The target is a DUF3558 domain-containing protein from an unclassified Streptomyces, possibly a single domain of it.

Target sequence: MLGGAVVVLGMGAGGWYLYAGDDGYRMDGAVCQEPGLPAVTRTVGDLRLDDGPEERPDSGTGQHTCTYSALTGTGDAVKDVSVVVRIRIRQEGAAQDSGGLMAPPESRRVPVDGVGEKAYTVSAFGNGYQGLVVLDRNAAVTVEVTGRTVQGSLDLSTARPAMIDDARGLLAALEG

Starting minibinder: NDEEEFNKLFWEVYELVDELAKKGKMSVKEVIAAGAFLKKVKPSQEGFEELEEAKEAYKALLEQ

In silico complex, binder last:
Amino acid sequence: MLGGAVVVLGMGAGGWYLYAGDDGYRMDGAVCQEPGLPAVTRTVGDLRLDDGPEERPDSGTGQHTCTYSALTGTGDAVKDVSVVVRIRIRQEGAAQDSGGLMAPPESRRVPVDGVGEKAYTVSAFGNGYQGLVVLDRNAAVTVEVTGRTVQGSLDLSTARPAMIDDARGLLAALEG
Amino acid sequence: NDEEEFNKLFWEVYELVDELAKKGKMSVKEVIAAGAFLKKVKPSQEGFEELEEAKEAYKALLEQ
């Protein structure tokens, strides 16, 4: 997923909004798909899209937020998993790690290779929070997975590689 | 900085839910309801108010 350029020919007055330059990602309306996040789905259960894409009034940042959930198990074995995906695309300049919302305070970052130009994961709450931030060219992609049970947070460390795979797919979908 | 304030409050509420669950003070229905609430709340005036209300309710349950 090396952020290569994809040129999509558009017609009419809205054409330039459908194109990014050779070296940039562009925002489009297909970012909150259902079904989405196939690798995470295989790890945590069938995801339902609960909300998104969310349109932000701050048009200078171009952000979408997608919220998914999976509810599996019965009785005391119920696992309630939430997945939040954020995609932010700047019109100019490299993506910034600003707006990495939802990361618990004082979380440690662990660098990750092989996805985007810069990426890291975050774990907290006994692995009950798993976060991933990927920065590539003008795009920032954040994937956050949390899980709850009647005994507290769910250990979601096995979701981490799935999050990376799905972030790679998200970047590929944003190729303009 | 409204996002920083929202994030801080959100995780305070999340931690309260986690603490209640660890202490055996949440039923399955309550865990699911907490998850649904945390998933839907947004960084808005309404969202701040909902999180503050939830924070106080969960703190009261911890004190029981």

All structures and binding effects described here are computed predictions, not measurements.

The first variant of the binder carries Ser27Gly/Val31Ile/Lys39Glu/Lys42Arg. Ser27 grazes target Val150, Val31 rests on target residues Arg148 to Val150, Lys39 lies against target Thr67 and forms a salt bridge with target Asp50, and Lys42 has no steady partner. The combination is predicted to be severely damaging, so the starting design remains the incumbent, the best so far. The binder shifts, Ile31 loosens and the Asp50 bridge disappears, although Arg42 pairs with target Glu144. Charge reversal beside Asp50 is a plausible cause.

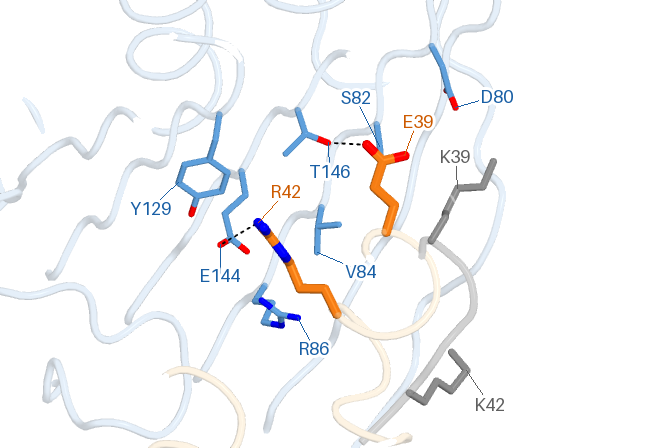
Lys39Glu and Lys42Arg near target Ser82, Val84 and Glu144, with old side chains gray, new ones orange and target residues blue. In every panel, a dashed line is a polar contact in that particular model; the text counts only contacts that most of the models share.

Asp18Asn/Val31Met changes both helices, at an aspartate hydrogen-bonded to target Ser153 and the valine over target Val150. Predicted binding diminishes. Met31 additionally reaches target Val78, but Asn18 loses the Ser153 bonds, perhaps because a neutral amide is a weaker acceptor than a carboxylate.

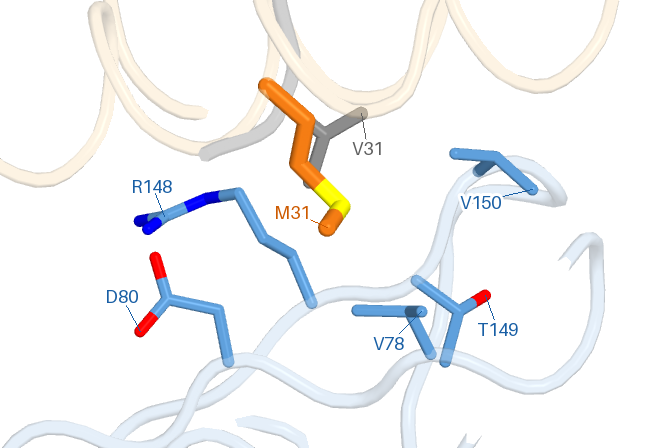
Val31Met beside target Val78, Arg148, Thr149 and Val150.

Val28Ile adds one carbon to a second-helix residue nestled against target Val78 and Val150. This is predicted to be very harmful, leaving no reliable bound arrangement. The space here may suit only a compact side chain.

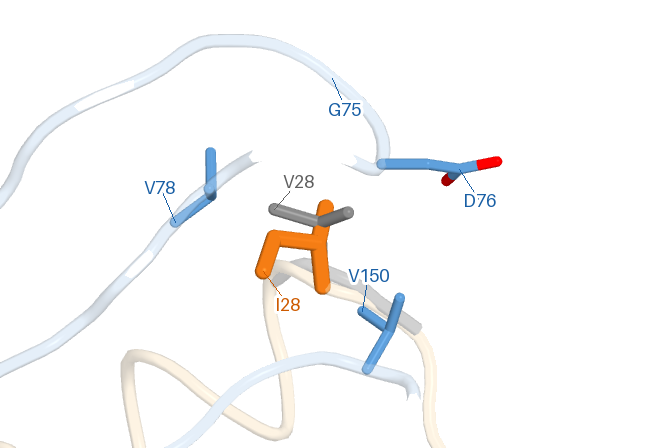
Val28Ile overlaid on the incumbent's pose, near target Val78 and Val150.

In Glu15Asp/Asp18Glu/Met26Phe/Val28Leu, the original residues touch target Phe125, Ser153, Val150 (lightly) and the Val78–Val150 pair, respectively. Binding is predicted to diminish sharply, and the binder cannot be placed with confidence. Enlarging Val28 is again suspect, though both acids also change their reach.

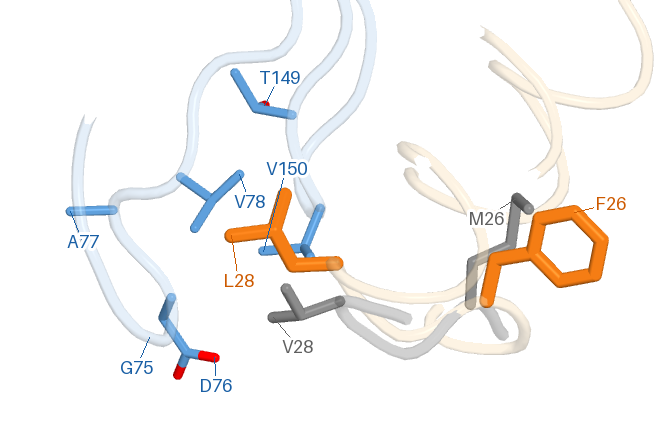
Val28Leu and Met26Phe overlaid on the incumbent's pose, near target Val78, Thr149 and Val150.

Phe6Tyr/Phe10Ser/Glu15Asp/Lys39Tyr alters the unengaged Phe6 and the binder's contacts with target Met102, Phe125 and Asp50. The prediction is heavily damaging, with no dependable docking. Ser10 removes a nonpolar surface for Met102 and Tyr39 removes a charge, either of which could matter.

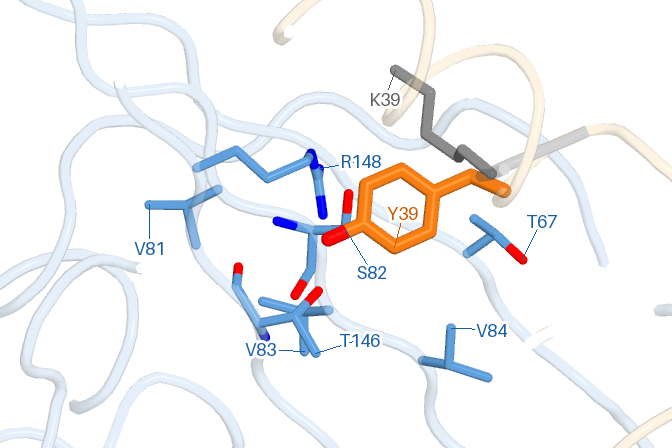
Lys39Tyr overlaid on the incumbent's pose, near target Thr67, Ser82 and Arg148.

Glu15Asp/Lys22Tyr/Lys39Arg/Pro43Lys replaces residues that meet target Phe125, brush target Gln151 and Gly152, pair with target Asp50, and lack a partner, in that order. The set is predicted to be strongly harmful. No convincing complex emerges, so keeping a positive charge at position 39 is not enough in this company.

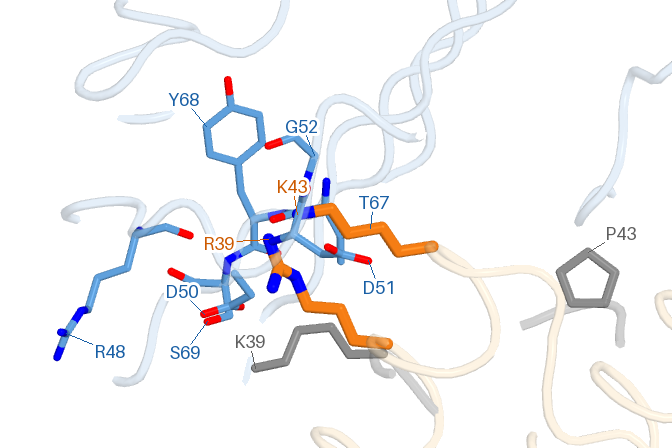
Lys39Arg and Pro43Lys overlaid on the incumbent's pose, near target Asp50, Asp51 and Thr67.

Asn7Gln/Phe10Ser/Tyr14Ile/Glu15Asn reworks the first helix, where Asn7 and Phe10 touch target Met102, Tyr14 and Glu15 touch target Phe125, and Tyr14 also reaches target Thr146. Predicted binding diminishes greatly, and the placement becomes uncertain. Removing two aromatic rings probably strips too much cover from these nonpolar residues.

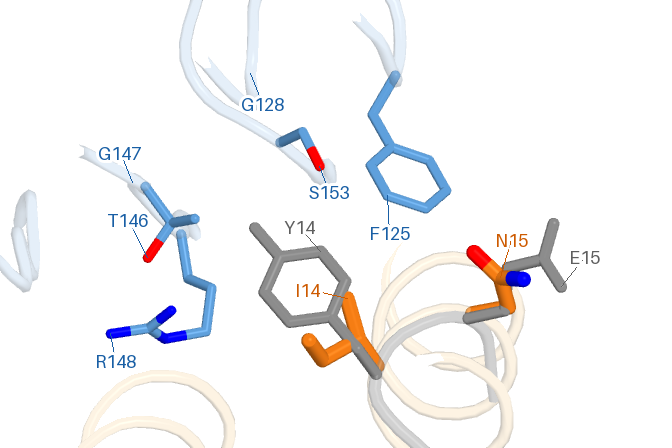
Tyr14Ile and Glu15Asn overlaid on the incumbent's pose, near target Phe125, Thr146 and Arg148.

Ala21Tyr puts a ring where a first-helix methyl group skims target residues Thr149 to Gly152. It is predicted to be highly damaging, with no trustworthy binding mode. Alanine's light contact may reflect a close approach with little room to fill.

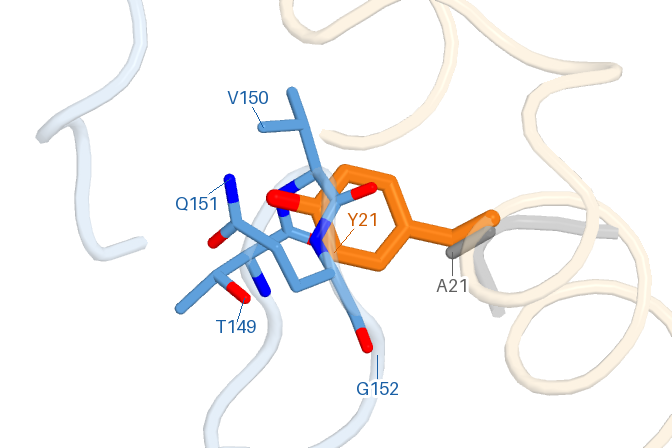
Ala21Tyr overlaid on the incumbent's pose, beside target residues Thr149 to Gly152.

Lys39Leu changes only the lysine that spans target Thr67 and Asp50. The predicted harm is large, and the binder finds no well-defined position. Leucine is nonpolar like the lysine stem but lacks its reach and charged tip, suggesting that the salt bridge matters.

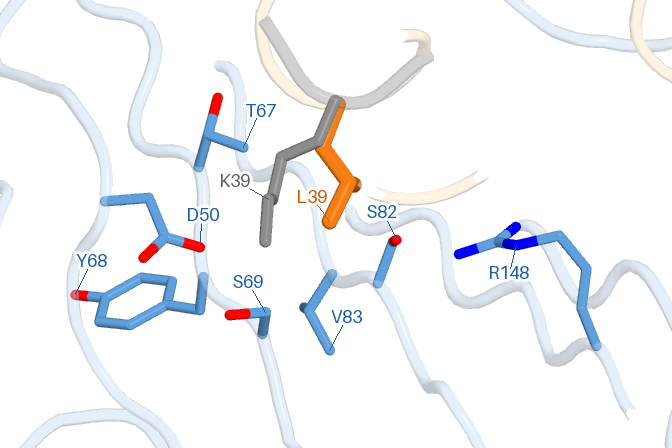
Lys39Leu overlaid on the incumbent's pose, near target Asp50, Thr67 and Ser69.

Ser27Lys/Lys39Ala trims the same lysine and lengthens the loop serine that grazes target Val150. Together they are predicted to diminish binding severely. The binder moves and neither new residue finds a steady partner, consistent with Lys39 serving as an anchor.

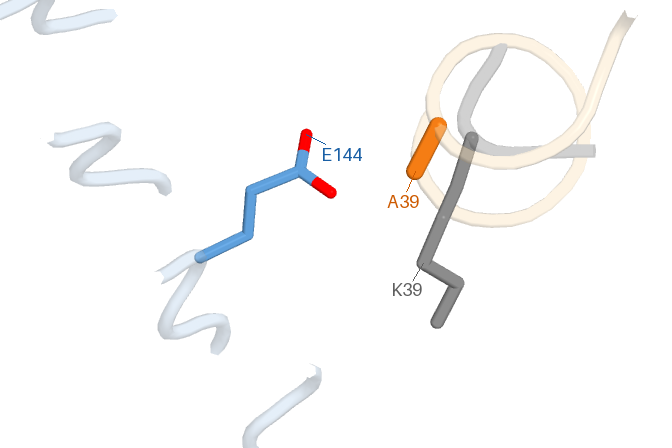
Lys39Ala near target Glu144, with the old binder overlaid on the new pose.

Tyr14Asn/Lys42Met exchanges the ring against target Phe125 and Thr146, along with a second-helix lysine that has no lasting contact. The pair is predicted to boost binding and becomes the incumbent. Asn14 keeps the Phe125 contact and hydrogen-bonds to target Arg148, while Met42 settles among target Val84, Met102, Tyr129 and Glu144. A flexible, uncharged side chain plausibly suits that largely nonpolar patch, although neither substitution is tested alone.

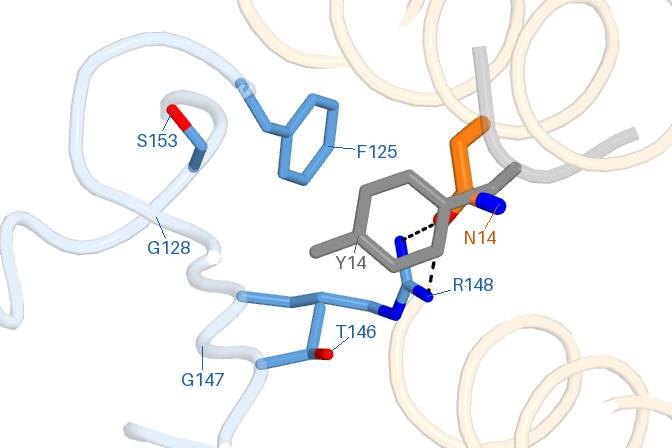
Tyr14Asn among target Phe125, Thr146 and Arg148.

Next comes Phe6Tyr/Trp11Val/Met26Phe/Ile32Tyr. Phe6 now touches target Met102, and Trp11 bonds to that residue's backbone while lying against target Pro104, Phe125 and Tyr129. Met26 brushes target Val150, and Ile32 meets target Leu71 and Val78. The variant is predicted to be very damaging and yields no credible complex. Valine can supply neither tryptophan's broad face nor its ring NH, a likely contributor.

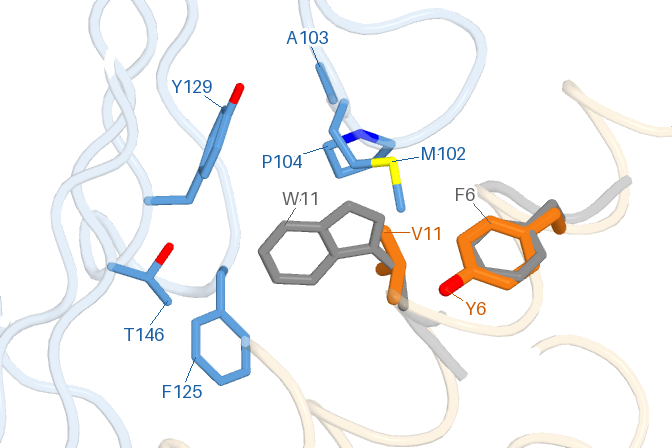
Trp11Val and Phe6Tyr overlaid on the incumbent's pose, near target Met102, Pro104, Phe125 and Tyr129.

Lys29Glu reverses a charge on the second helix, at a position with no steady target contact. It is predicted to be helpful and is carried forward. Glu29 has no partner either, though binder Asn7 gains a bond to the backbone of target Ala103 and binder Lys8 reaches target Pro105. These distant changes do not readily explain the result.

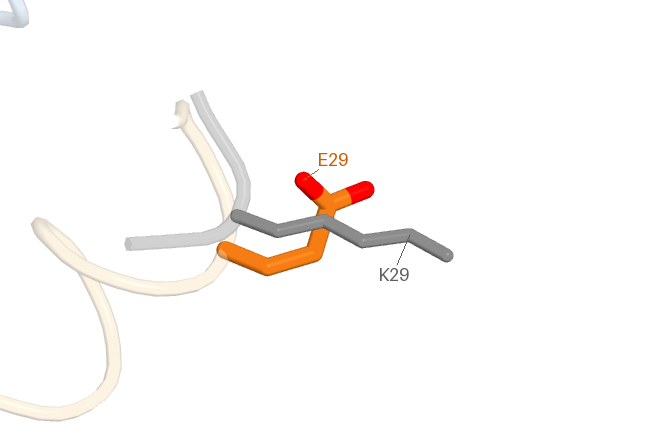
Lys29Glu, with no target residue close enough to be drawn.

Asp18Asn/Val31Met returns on this incumbent, where Asp18 touches target Phe125 and bonds to the target's Ser153 backbone, and Val31 covers target residues Arg148 to Val150. Here the pair is predicted to be strongly harmful. Met31 adds no partner, and Asn18 bonds to target Arg148 instead of Ser153, apparently a poor trade. The new Ala103 and Pro105 contacts also vanish.

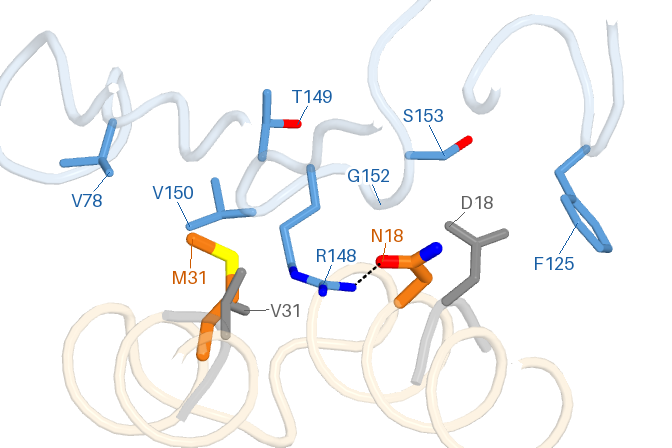
Val31Met and Asp18Asn near target Arg148, Val150 and Ser153.

Asp18Asn/Val28Ile/Ile32Phe/Pro43Lys alters the same aspartate, the valine against target Val78 and Val150, the isoleucine on target Leu71, and the unengaged proline. Binding is predicted to diminish. Lys43 pairs with target Asp51 and Phe32 meets target Val78 and Asp80, but the Ser153 bond goes and binder Val31 leaves target Thr149 and Val150. Ile28 is accommodated here, touching only Val150, so added bulk may be displacing this end of the helix.

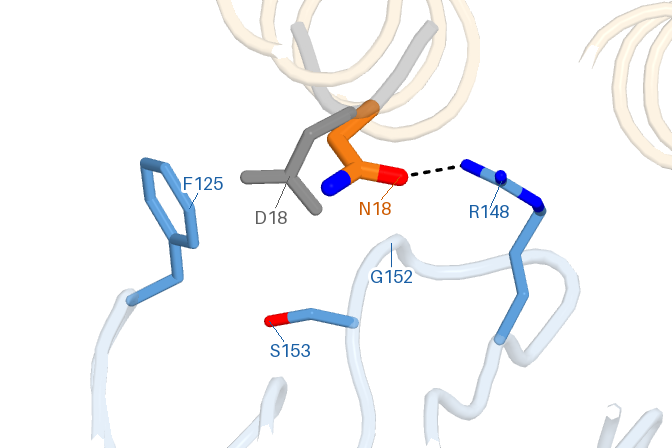
Asp18Asn near target Phe125, Arg148 and Ser153.

Asp18Asn/Pro43Ala involves just the partner of target Ser153 and the contact-free proline. The predicted effect is harmful. Ala43 reaches target Val84, and the backbones of binder residues 42 and 43 bond to target Arg86. Asn18, however, again swaps its Ser153 bond for one to target Arg148, making it the likelier liability.

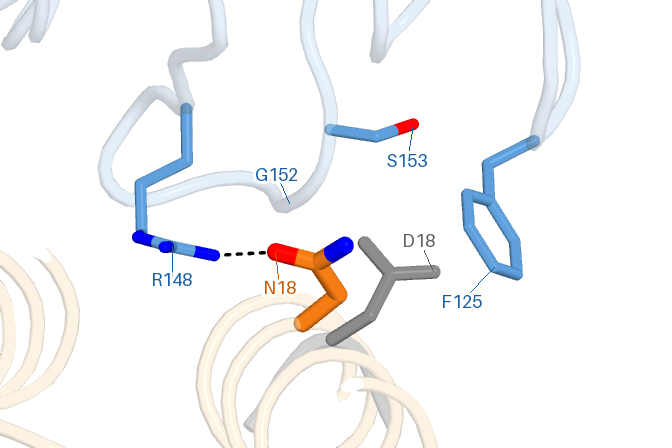
Asp18Asn beside target Arg148, Gly152 and Ser153.

Phe6Leu/Asn7Ile/Ile32Val/Pro43Ala changes two residues against target Met102, of which Asn7 also engages target Ala103 and Pro105, plus the isoleucine on target Leu71 and the free proline. This variant is predicted to be advantageous and becomes the incumbent. Leu6 and Ile7 both lie against Met102, Val32 only brushes the target, and the Val84 and Arg86 contacts reappear with Asp18 intact. Aliphatic cover for methionine and better-placed backbone groups after proline's removal could both contribute.

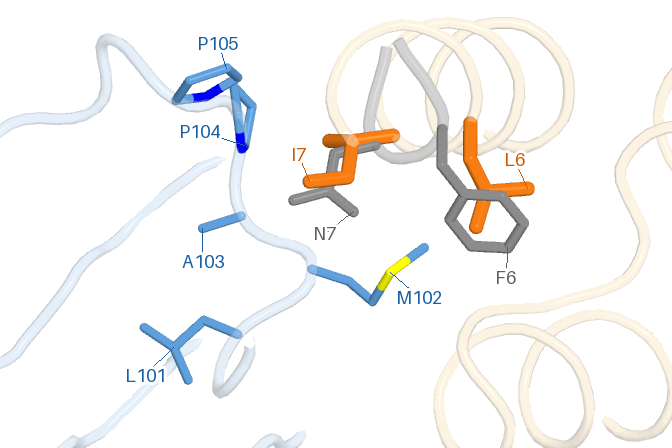
Asn7Ile and Phe6Leu beside target residues Leu101 to Pro105.

This design is the best overall, carrying Phe6Leu/Asn7Ile/Tyr14Asn/Lys29Glu/Ile32Val/Lys42Met/Pro43Ala. Its interface is modelled with confidence, and it is predicted to bind far better than the start.

Final minibinder: NDEEELIKLFWEVNELVDELAKKGKMSVEEVVAAGAFLKKVMASQEGFEELEEAKEAYKALLEQ

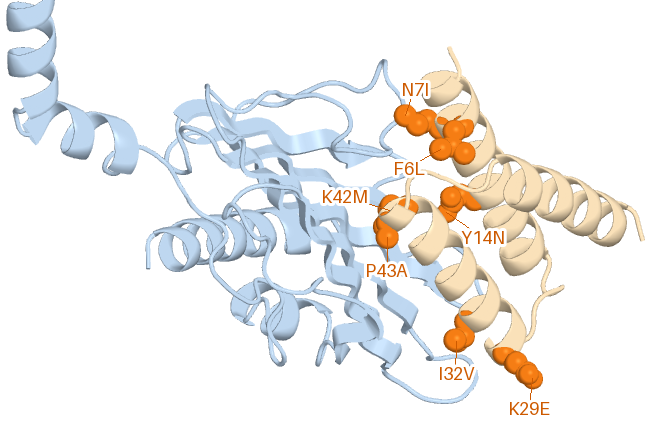
The final complex, with the target pale blue, the binder pale orange and side chains that differ from the start as orange spheres.

The predictions favor a first helix that surrounds target Met102 with nonpolar residues at positions 6, 7 and 10, and keeps Trp11 for its broad ring and its bond to the Met102 backbone. Asn14, Glu15 and Asp18 border target Phe125, with Asn14 bonding to target Arg148 and Asp18 to the target's Ser153 backbone. On the second helix, they favor compact valines at 28 and 31 near target Val150, Lys39 opposite target Asp50, and Met42 and Ala43 over target Val84 with their backbones available to target Arg86. Glu29 is preferred to lysine for reasons the contacts leave open.

The clearest things to avoid, each predicted to be damaging alone, are a ring at position 21, a larger residue at 28 and loss of the charged lysine at 39. Replacing Asp18, shortening Glu15 and shrinking Phe10 or Trp11 are also disfavored, though only on the evidence of combined substitutions.